The target is a helicase associated domain-containing protein from Streptomyces, and the sequence shown may be one domain of it.

Target sequence: MEALSDVDPGWCPEWEISWQRCCRLARAHVKAGGALPVRAGEVIVQGEDLAVWVAAQRAGWDRLMPAQQYLLQTIGIEPAAESEAVRPVRRSQDELWERNMAAARQFHTREGHLRVPRKHVEELAGEDGERSTAVRLGGWLDNTRRRADKFAAERRAELDELGMRW

Starting binder, a 68-residue minibinder: NFDFEGGFSQEEIDEEIEYYRDELEEAGDMDAEEFADETAEHYFVGDEEDYEEEFRMLRAIYRFYFFN

Predicted structure:
């Protein structure tokens, strides 16, 4: 059955074939509604003990390529217990705030207000030769209004300075 | 098919589906975890503890929207 391989985004031919196979099997198990097993022998698929394989990936997380780490995270595999307080593939919440605020400031500098349509995308110019970053500023501002009680008064004041309409 | 281990009432799920309906309809080939990651990256507001709850909510609305 070849259909399982059609949906594996980010595959790299340089990865070991056994790794790619086990990742596909674990992904298929989760997509079928199965929980990732934690005990050896709990789930064996095509001769592979998924709990053993998952445990090995969690224990050896730092030796994985970033793309492998990303793929494992998409099916709920995380670094071993020490890393539950750390999520190395996602941006910190401060980084997300700063990116979105940069887009808000750029829009305000250009337009003179912060009345951004919900579907507006603001392009932040890349510095140091990097590509521009597309920020979904309208949706983010709209969600900021919905979640106004979730962030500090200092952050609210930053938006107020740009003429945020609450 | 959905349970309360995510900690969300049906009313909360329904409200979030309406808010994220365009994103859900544009999800394409994403699975639930991909949708939650992508949507949270673009729209999330809060601290790190709020992020975990938002991720679980986004995953839940995806599963309800596509598999209910």
């Amino acid at each position: 059955m070849e259909a399982l391989s059609d949906v594996d985004p980010g595959w790299c031919p340089e990865w070991e074939i056994s790794w790619q196979r086990c990742c596909r099997l674990a992904r298929a198990h989760v997509k079928a509604g199965g929980a990732l097993p934690v005990r050896a022998g709990e789930v064996i698929v095509q001769g592979e003990d998924l709990a053993v394989w998952v445990a090995a990936q969690r224990a050896g997380w730092d030796r994985l390529m970033p793309a492998q780490q990303y793929l494992l995270q998409t099916i709920g595999i995380e670094p071993a217990a020490e890393s539950e307080a750390v999520r190395p593939v996602r941006r910190s919440q401060d980084e997300l705030w700063e990116r979105n605020m940069a887009a808000a400031r750029q829009f305000h500098t250009r337009e003179g207000h912060l009345r951004v349509p919900r579907k507006h995308v603001e392009e932040l110019a890349g510095e140091d030769g990097e590509r521009s970053t597309a920020v979904r500023l309208g949706g983010w501002l709209d969600n900021t209004r919905r979640r106004a009680d979730k962030f500090a008064a200092e952050r609210r004041a930053e938006l107020d300075e740009l003429g945020m309409r609450w | 098919n959905f349970d309360f281990e995510g900690g969300f009432s049906q009313e909360e799920i329904d409200e979030e589906i309406e808010y994220y309906r365009d994103e859900l309809e544009e999800a394409g080939d994403m699975d639930a975890e991909e949708f939650a990651d992508e949507t949270a990256e673009h729209y999330f507001v809060g601290d790190e503890e709020d992020y975990e709850e938002e991720f679980r909510m986004l995953r839940a609305i995806y599963r309800f929207y596509f598999f209910n």

The structures and binding outcomes described here all come from computational prediction; none has been measured in an assay.

### Step 1: Y43Q

The Y43Q swap sharply reduces predicted affinity for the target, and the starting design remains the working design. Y43 sits on the binder's helix 2, where its side chain packs on target R136 and G139 and its backbone hydrogen-bonds to N143. With Q43 the model no longer settles on a reliable placement, so there are no new contacts to read. Glutamine is polar and has no ring, so it probably cannot replace the tyrosine's broad packing surface.

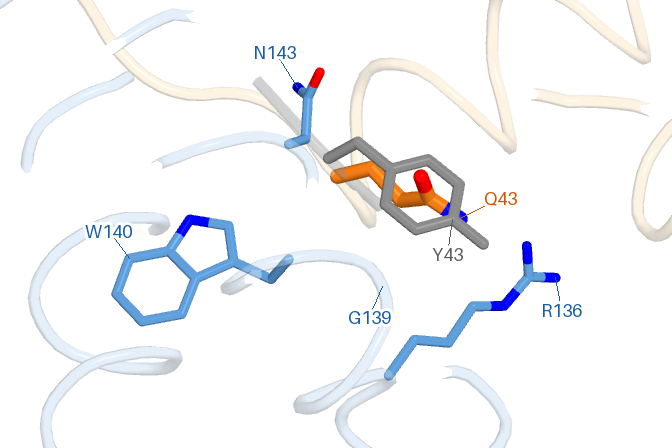
Close-up of Y43Q, with the old side chain in gray, the new one in orange and target residues R136, G139, W140 and N143 in blue. The close-ups each come from a single predicted structure, whose polar contacts are dashed; the text follows the consensus of the predictions, so the two can differ.

### Step 2: Y19R and M57R

For the variant carrying Y19R and M57R, the predicted strength of binding shrinks by a large margin, and the swaps are not kept. On helix 1, Y19 packs on target R118, D142, N143 and R146, its side chain hydrogen-bonds to the backbone of N143, and its own backbone bonds to R118. M57, on helix 3, only grazes R147. The variant has no dependable pose. Both swaps bring positive charge towards target arginines, so repulsion is a likely cause, but the two effects cannot be separated.

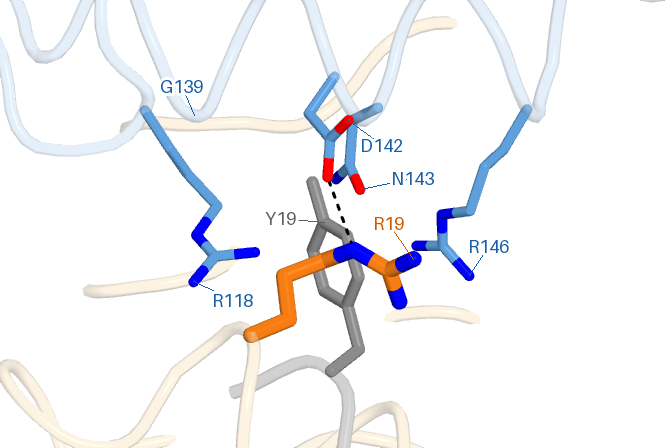
Close-up of Y19R beside target residues R118, G139, D142, N143 and R146.

### Step 3: Y19L and D31L

When Y19L and D31L are introduced together into the working design, predicted binding is badly weakened, and the design stays as it was. Y19 has the helix 1 contacts just described, while D31 lies in a loop with no lasting contact to the target. Again the prediction gives no trustworthy arrangement. Leucine is greasy but lacks an aromatic ring and a hydroxyl, which may leave position 19 poorly filled. The pairing with D31L keeps that tentative.

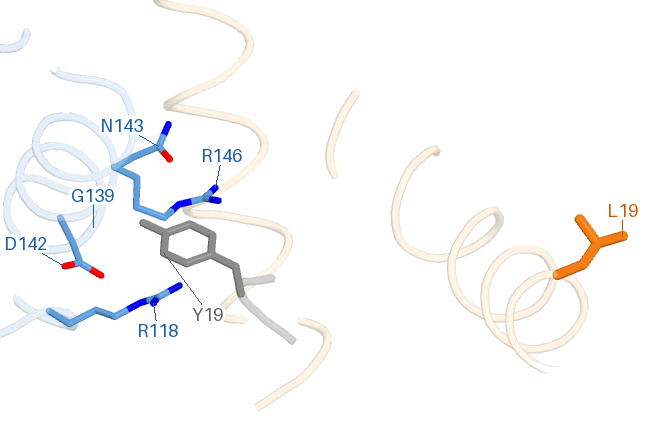
Close-up of Y19L, laid onto the earlier design's pose, near target residues R118, G139, D142, N143 and R146.

### Step 4: H42Y

If H42Y is applied to the binder, predicted binding goes down, and H42 is retained. This helix 2 residue packs on target R136, and Y42 packs on the same arginine. The listed contacts therefore don't explain the loss. Tyrosine is bulkier than histidine, and the extra size may fit less comfortably here.

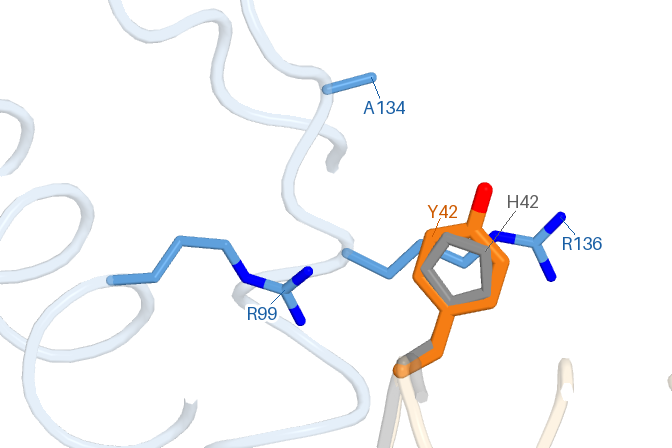
Close-up of H42Y with target residues R99, A134 and R136.

### Step 5: E16Y

The E16Y swap is predicted to reduce affinity for the target, so E16 stays. From helix 1, E16 forms salt bridges with target R146 and R147. Y16 keeps only a hydrogen bond to R146. Elsewhere, binder D50 picks up a salt bridge with R147, while V45 trades its packing on R147 for a backbone hydrogen bond. The likely cost is the negative charge, which tyrosine cannot supply to a pair of arginines.

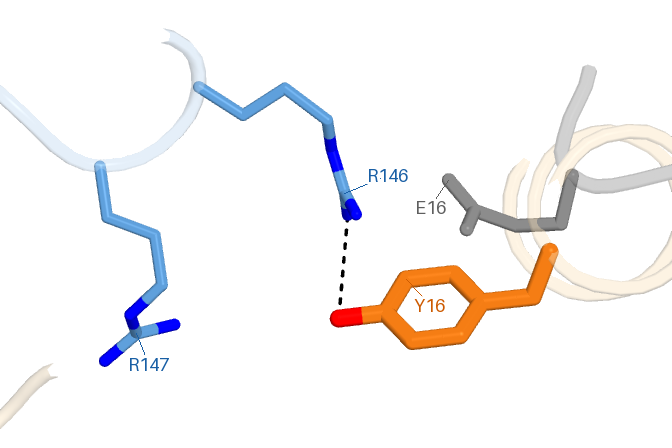
Close-up of E16Y facing target residues R146 and R147.

### Step 6: D31S

For the D31S variant, the predicted strength of binding persists, about level with the working design, which is left unchanged. Neither D31 nor S31 makes a steady contact with the target from its loop. The one listed difference is elsewhere: binder Y51 no longer packs on target R90. A residue that hardly meets the target would be expected to matter little at the interface.

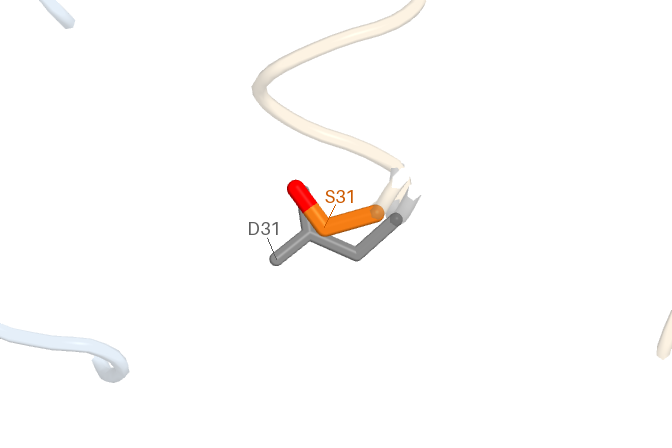
Close-up of D31S, with the old binder laid onto the new pose and no target residue close enough to be drawn.

### Step 7: E16D and E41Q

When E16D and E41Q go into the working design together, predicted binding is greatly weakened, and neither swap is carried forward. E16 pairs with target R146 and R147. E41, on helix 2, makes salt bridges with R91 and R99 and a backbone hydrogen bond to R99. The variant yields no reliable pose. E16D keeps its charge on a shorter side chain, whereas E41Q gives its charge up. Losing charge beside two arginines is a plausible cause, though the pair leaves the blame unassigned.

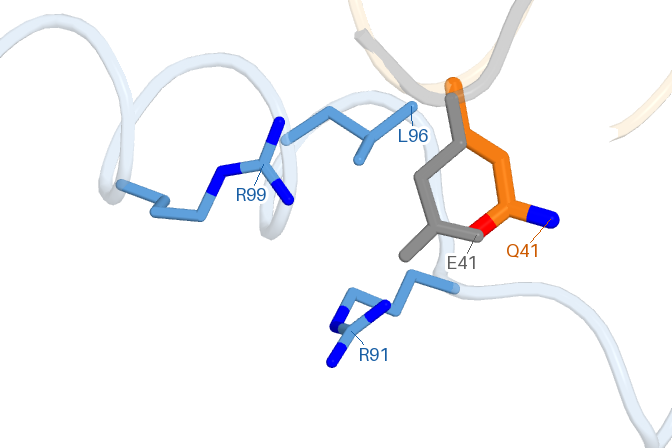
Close-up of E41Q, laid onto the earlier design's pose, near target residues R91, L96 and R99.

### Step 8: E34L and E48D

If E34L and E48D are applied together, binding is predicted to go down, and both glutamates remain. E34, on helix 2, has no steady target contact, and L34 only brushes R87. E48, on helix 3, packs on target Q93 and its side chain hydrogen-bonds to that residue's backbone; D48 scarcely reaches it. Aspartate is one carbon shorter, which may explain the lost contact, but the share of each swap in the result is unknown.

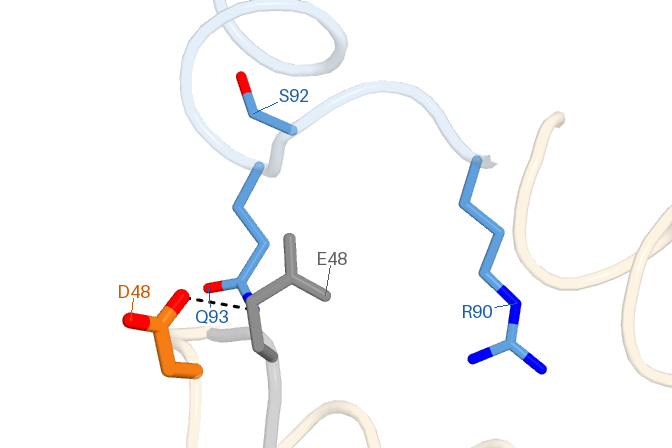
Close-up of E48D with target residues R90, S92 and Q93.

### Step 9: E41D

The E41D swap is predicted to enhance affinity for the target, and D41 enters the working design. D41 keeps every listed contact of E41: salt bridges with target R91 and R99, and the backbone hydrogen bond to R99. Elsewhere, binder Y43 gains a hydrogen bond to R136 and D50 a salt bridge with K150. The shorter acid perhaps suits the space better while keeping the charge that the two arginines favor.

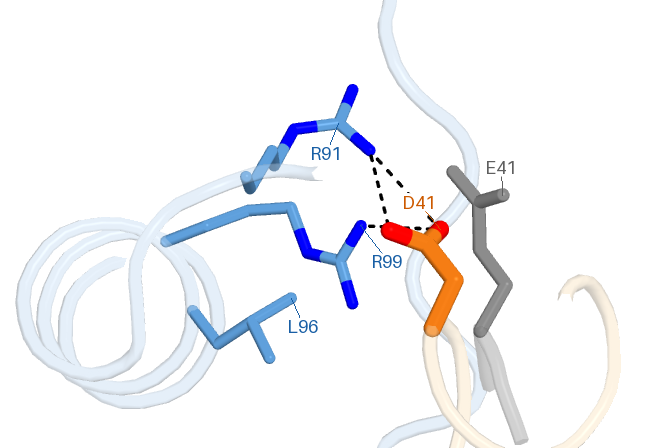
Close-up of E41D with target residues R91, L96 and R99.

### Step 10: E38D

For the E38D variant, the predicted strength of binding shrinks markedly, so E38 is kept. This helix 2 residue has a salt bridge with target R136 in the starting design, but no steady target contact in the current one, and D38 has none either. Binder Y19 even gains a hydrogen bond to target D142. The contacts offer no explanation for so large a drop.

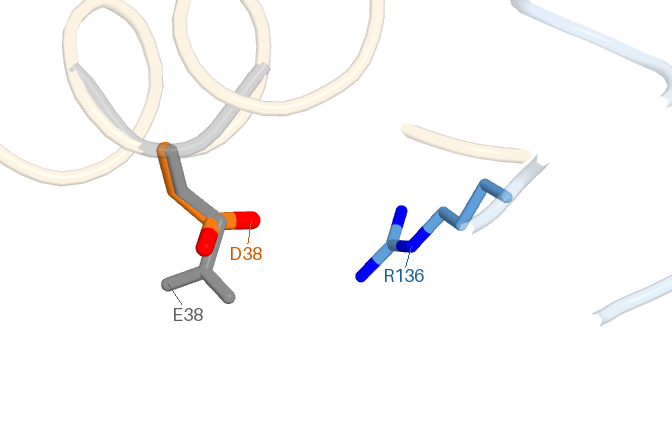
Close-up of E38D, with the old binder laid onto the new pose, near target residue R136.

### Step 11: E54W

When E54W is introduced into the working design, predicted binding is weakened, and E54 stays in place. E54, on helix 3, forms a salt bridge with target R147. W54 instead packs on N143 and R147. Binder Y20 gains a hydrogen bond to N143, but Y43 loses its bond to R136 and D50 its salt bridge with K150. The larger surface apparently doesn't repay the loss of an acid beside an arginine.

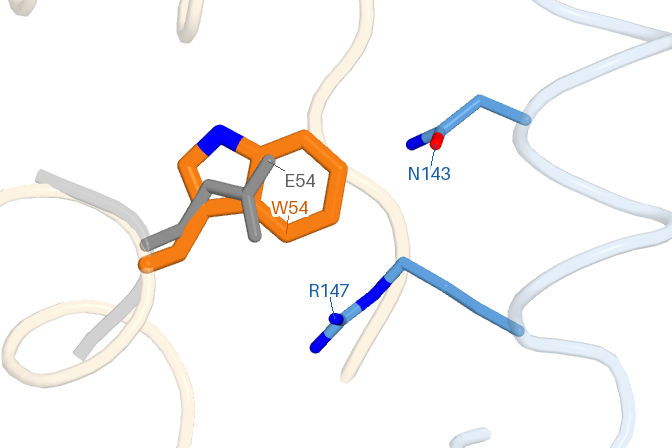
Close-up of E54W with target residues N143 and R147.

### Step 12: D31T and D37Y

If D31T and D37Y are applied together, binding is predicted to go up, and both swaps join the working design. T31, like D31, has no steady target contact. On helix 2, D37 gives up a salt bridge with target R87, and Y37 packs on A40, V52 and P88 as the whole pose shifts. Tyrosine's ring offers a surface for these nonpolar residues, a likely source of the gain, although D31T was not tested apart from it.

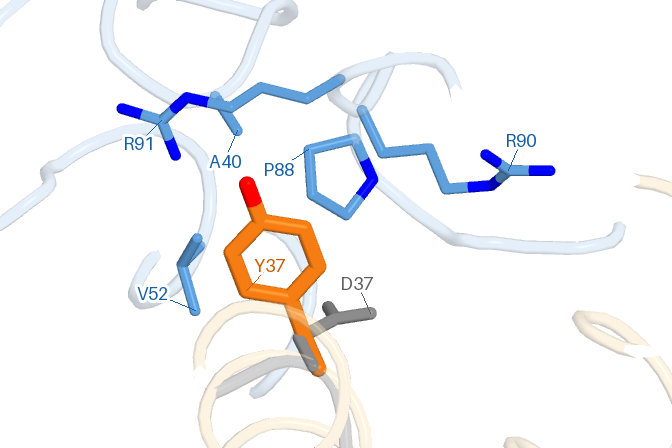
Close-up of D37Y, with the old binder laid onto the new pose, near target residues A40, V52, P88, R90 and R91.

### Step 13: Y19F

The Y19F swap is predicted to enhance affinity for the target, and F19 becomes part of the working design. Removing the hydroxyl costs the side chain's hydrogen bond to the backbone of target N143. The ring still packs on R118, N143 and R146, now touches D142 as well, and the backbone bond to R118 remains. The aromatic surface seems to matter more here than that one hydrogen bond.

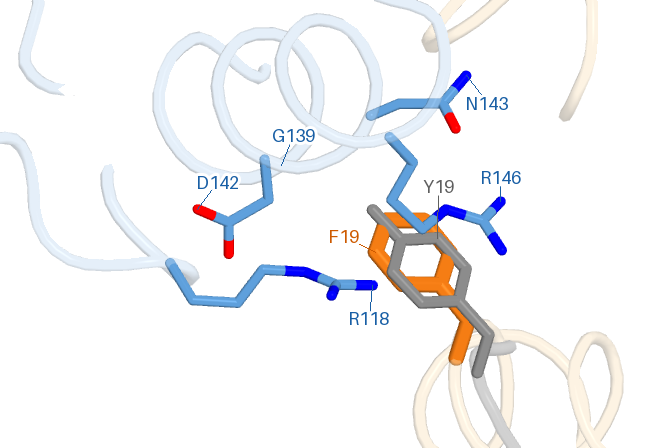
Close-up of Y19F with target residues R118, G139, D142, N143 and R146.

### Step 14: D41Y

For the D41Y variant, the predicted strength of binding shrinks, and D41 is retained. Y41 packs on target L96 and R99 and hydrogen-bonds to R99, but the salt bridges with R91 and R99 are gone. The pose moves too: binder F44 leaves L96, and E48 loses its packing on S92 and its bond to the backbone of Q93. Tyrosine has no negative charge to offer the arginines, which probably contributes.

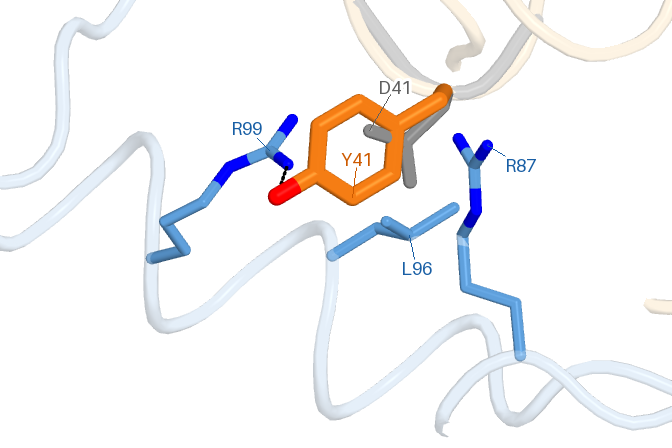
Close-up of D41Y, with the old binder laid onto the new pose, near target residues R87, L96 and R99.

### Step 15: F19E

When F19E is introduced into the working design, predicted binding is severely weakened, and F19 stays. E19 gains a salt bridge with target R146 and keeps the backbone bond to R118, but its packing shrinks from R118, D142, N143 and R146 to R146 alone. Here an added charge pair appears not to make up for the missing aromatic ring.

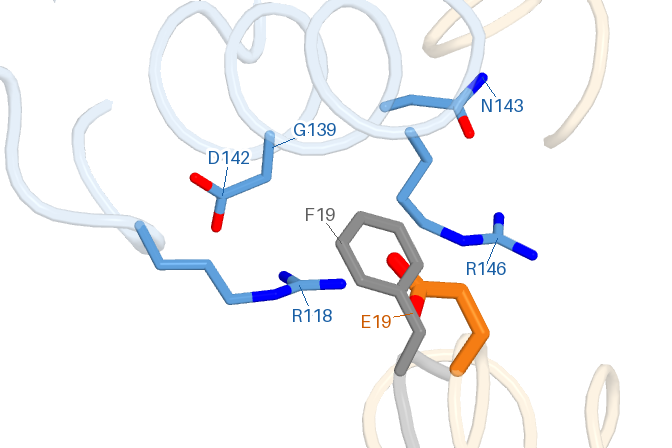
Close-up of F19E with target residues R118, G139, D142, N143 and R146.

### Step 16: Y43E

If Y43E is applied to the binder, binding is predicted to fall steeply, so Y43 is kept. E43 still packs on target G139 and keeps its backbone bond to N143, but it no longer packs on R136, and no salt bridge to that arginine appears. The pose shifts, and binder H42 loses its hydrogen bond to R136 while V45 leaves W140. Glutamate lacks the flat ring that tyrosine lays against this site, a probable reason for the loss.

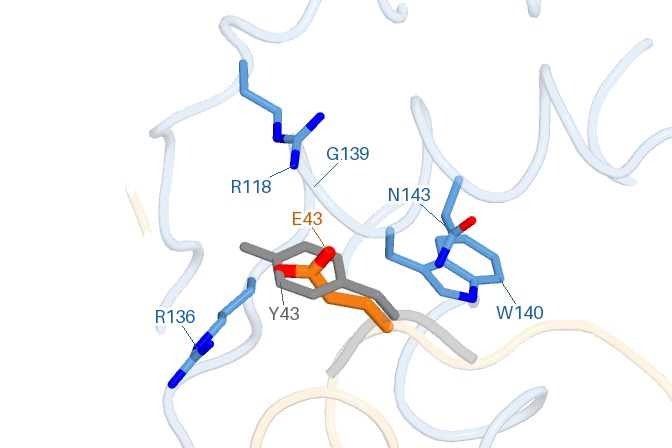
Close-up of Y43E, with the old binder laid onto the new pose, near target residues R118, R136, G139, W140 and N143.

### Step 17: F19I and Y43M

Together, F19I and Y43M greatly reduce predicted affinity for the target, and neither is adopted. I19 keeps its backbone bond to R118 but packs only on R146. M43 retains all of Y43's listed contacts: R136, G139 and the backbone bond to N143. The pose shifts, and binder E16 loses its salt bridge with R147. Both swaps replace aromatic rings with nonaromatic side chains, a likely weakness, though their effects remain entangled.

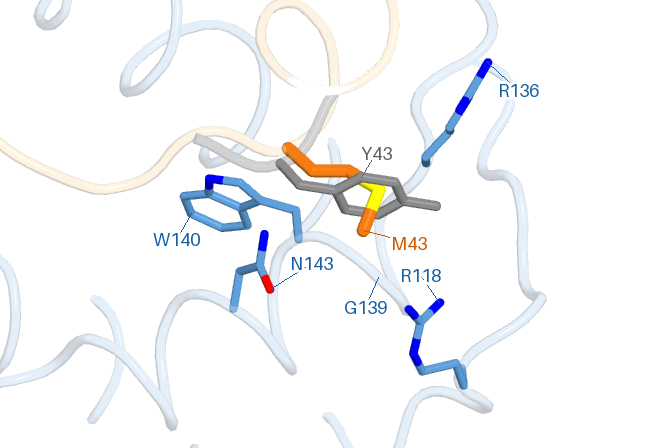
Close-up of Y43M, with the old binder laid onto the new pose, near target residues R118, R136, G139, W140 and N143.

### The final design

The best design overall is the one reached with Y19F, which also carries E41D, D31T and D37Y. It is predicted to bind far more strongly than the starting design, with a confident modelled interface.

Final binder sequence: NFDFEGGFSQEEIDEEIEFYRDELEEAGDMTAEEFAYETADHYFVGDEEDYEEEFRMLRAIYRFYFFN

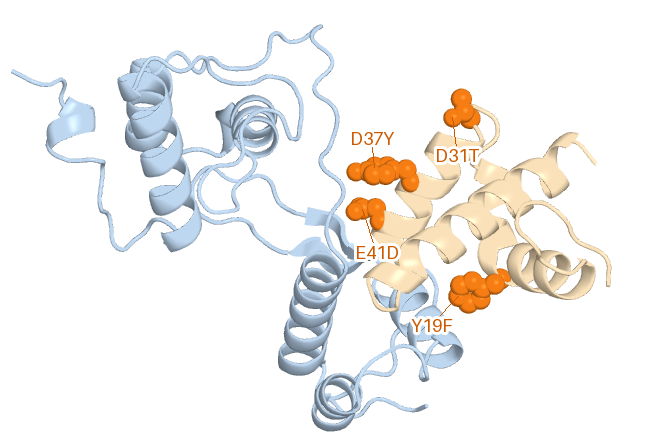
The whole final complex, with the target in pale blue, the binder in pale orange and the side chains that differ from the start as orange spheres.

### What this target wants from a binder

The target presents a strongly basic surface, and the predictions favor a binder that meets it with well-placed acids around two aromatic anchors. Position 19 favors phenylalanine, ahead of tyrosine; glutamate fares far worse there, and arginine, leucine and isoleucine fail in combination with other swaps. Position 43 favors tyrosine: glutamine and glutamate each cost a great deal, and methionine does poorly alongside F19I.

Position 41 favors aspartate over glutamate, facing R91 and R99, while tyrosine is worse. An acid is also preferred over an aromatic residue at 16, near R146 and R147, and at 54, near R147. Shortening an acid is no general rule: it helps at 41 but hurts badly at 38, for reasons the contacts don't show. At 48, glutamate is the safer choice, though aspartate was tried only with E34L.

H42 is preferred to tyrosine. Y37 looks useful, but its gain came together with D31T, and loop position 31 seems tolerant of serine. What the predictions advise against is removing the rings at 19 and 43, or trading the acids at 16, 41 and 54 for bulky aromatics.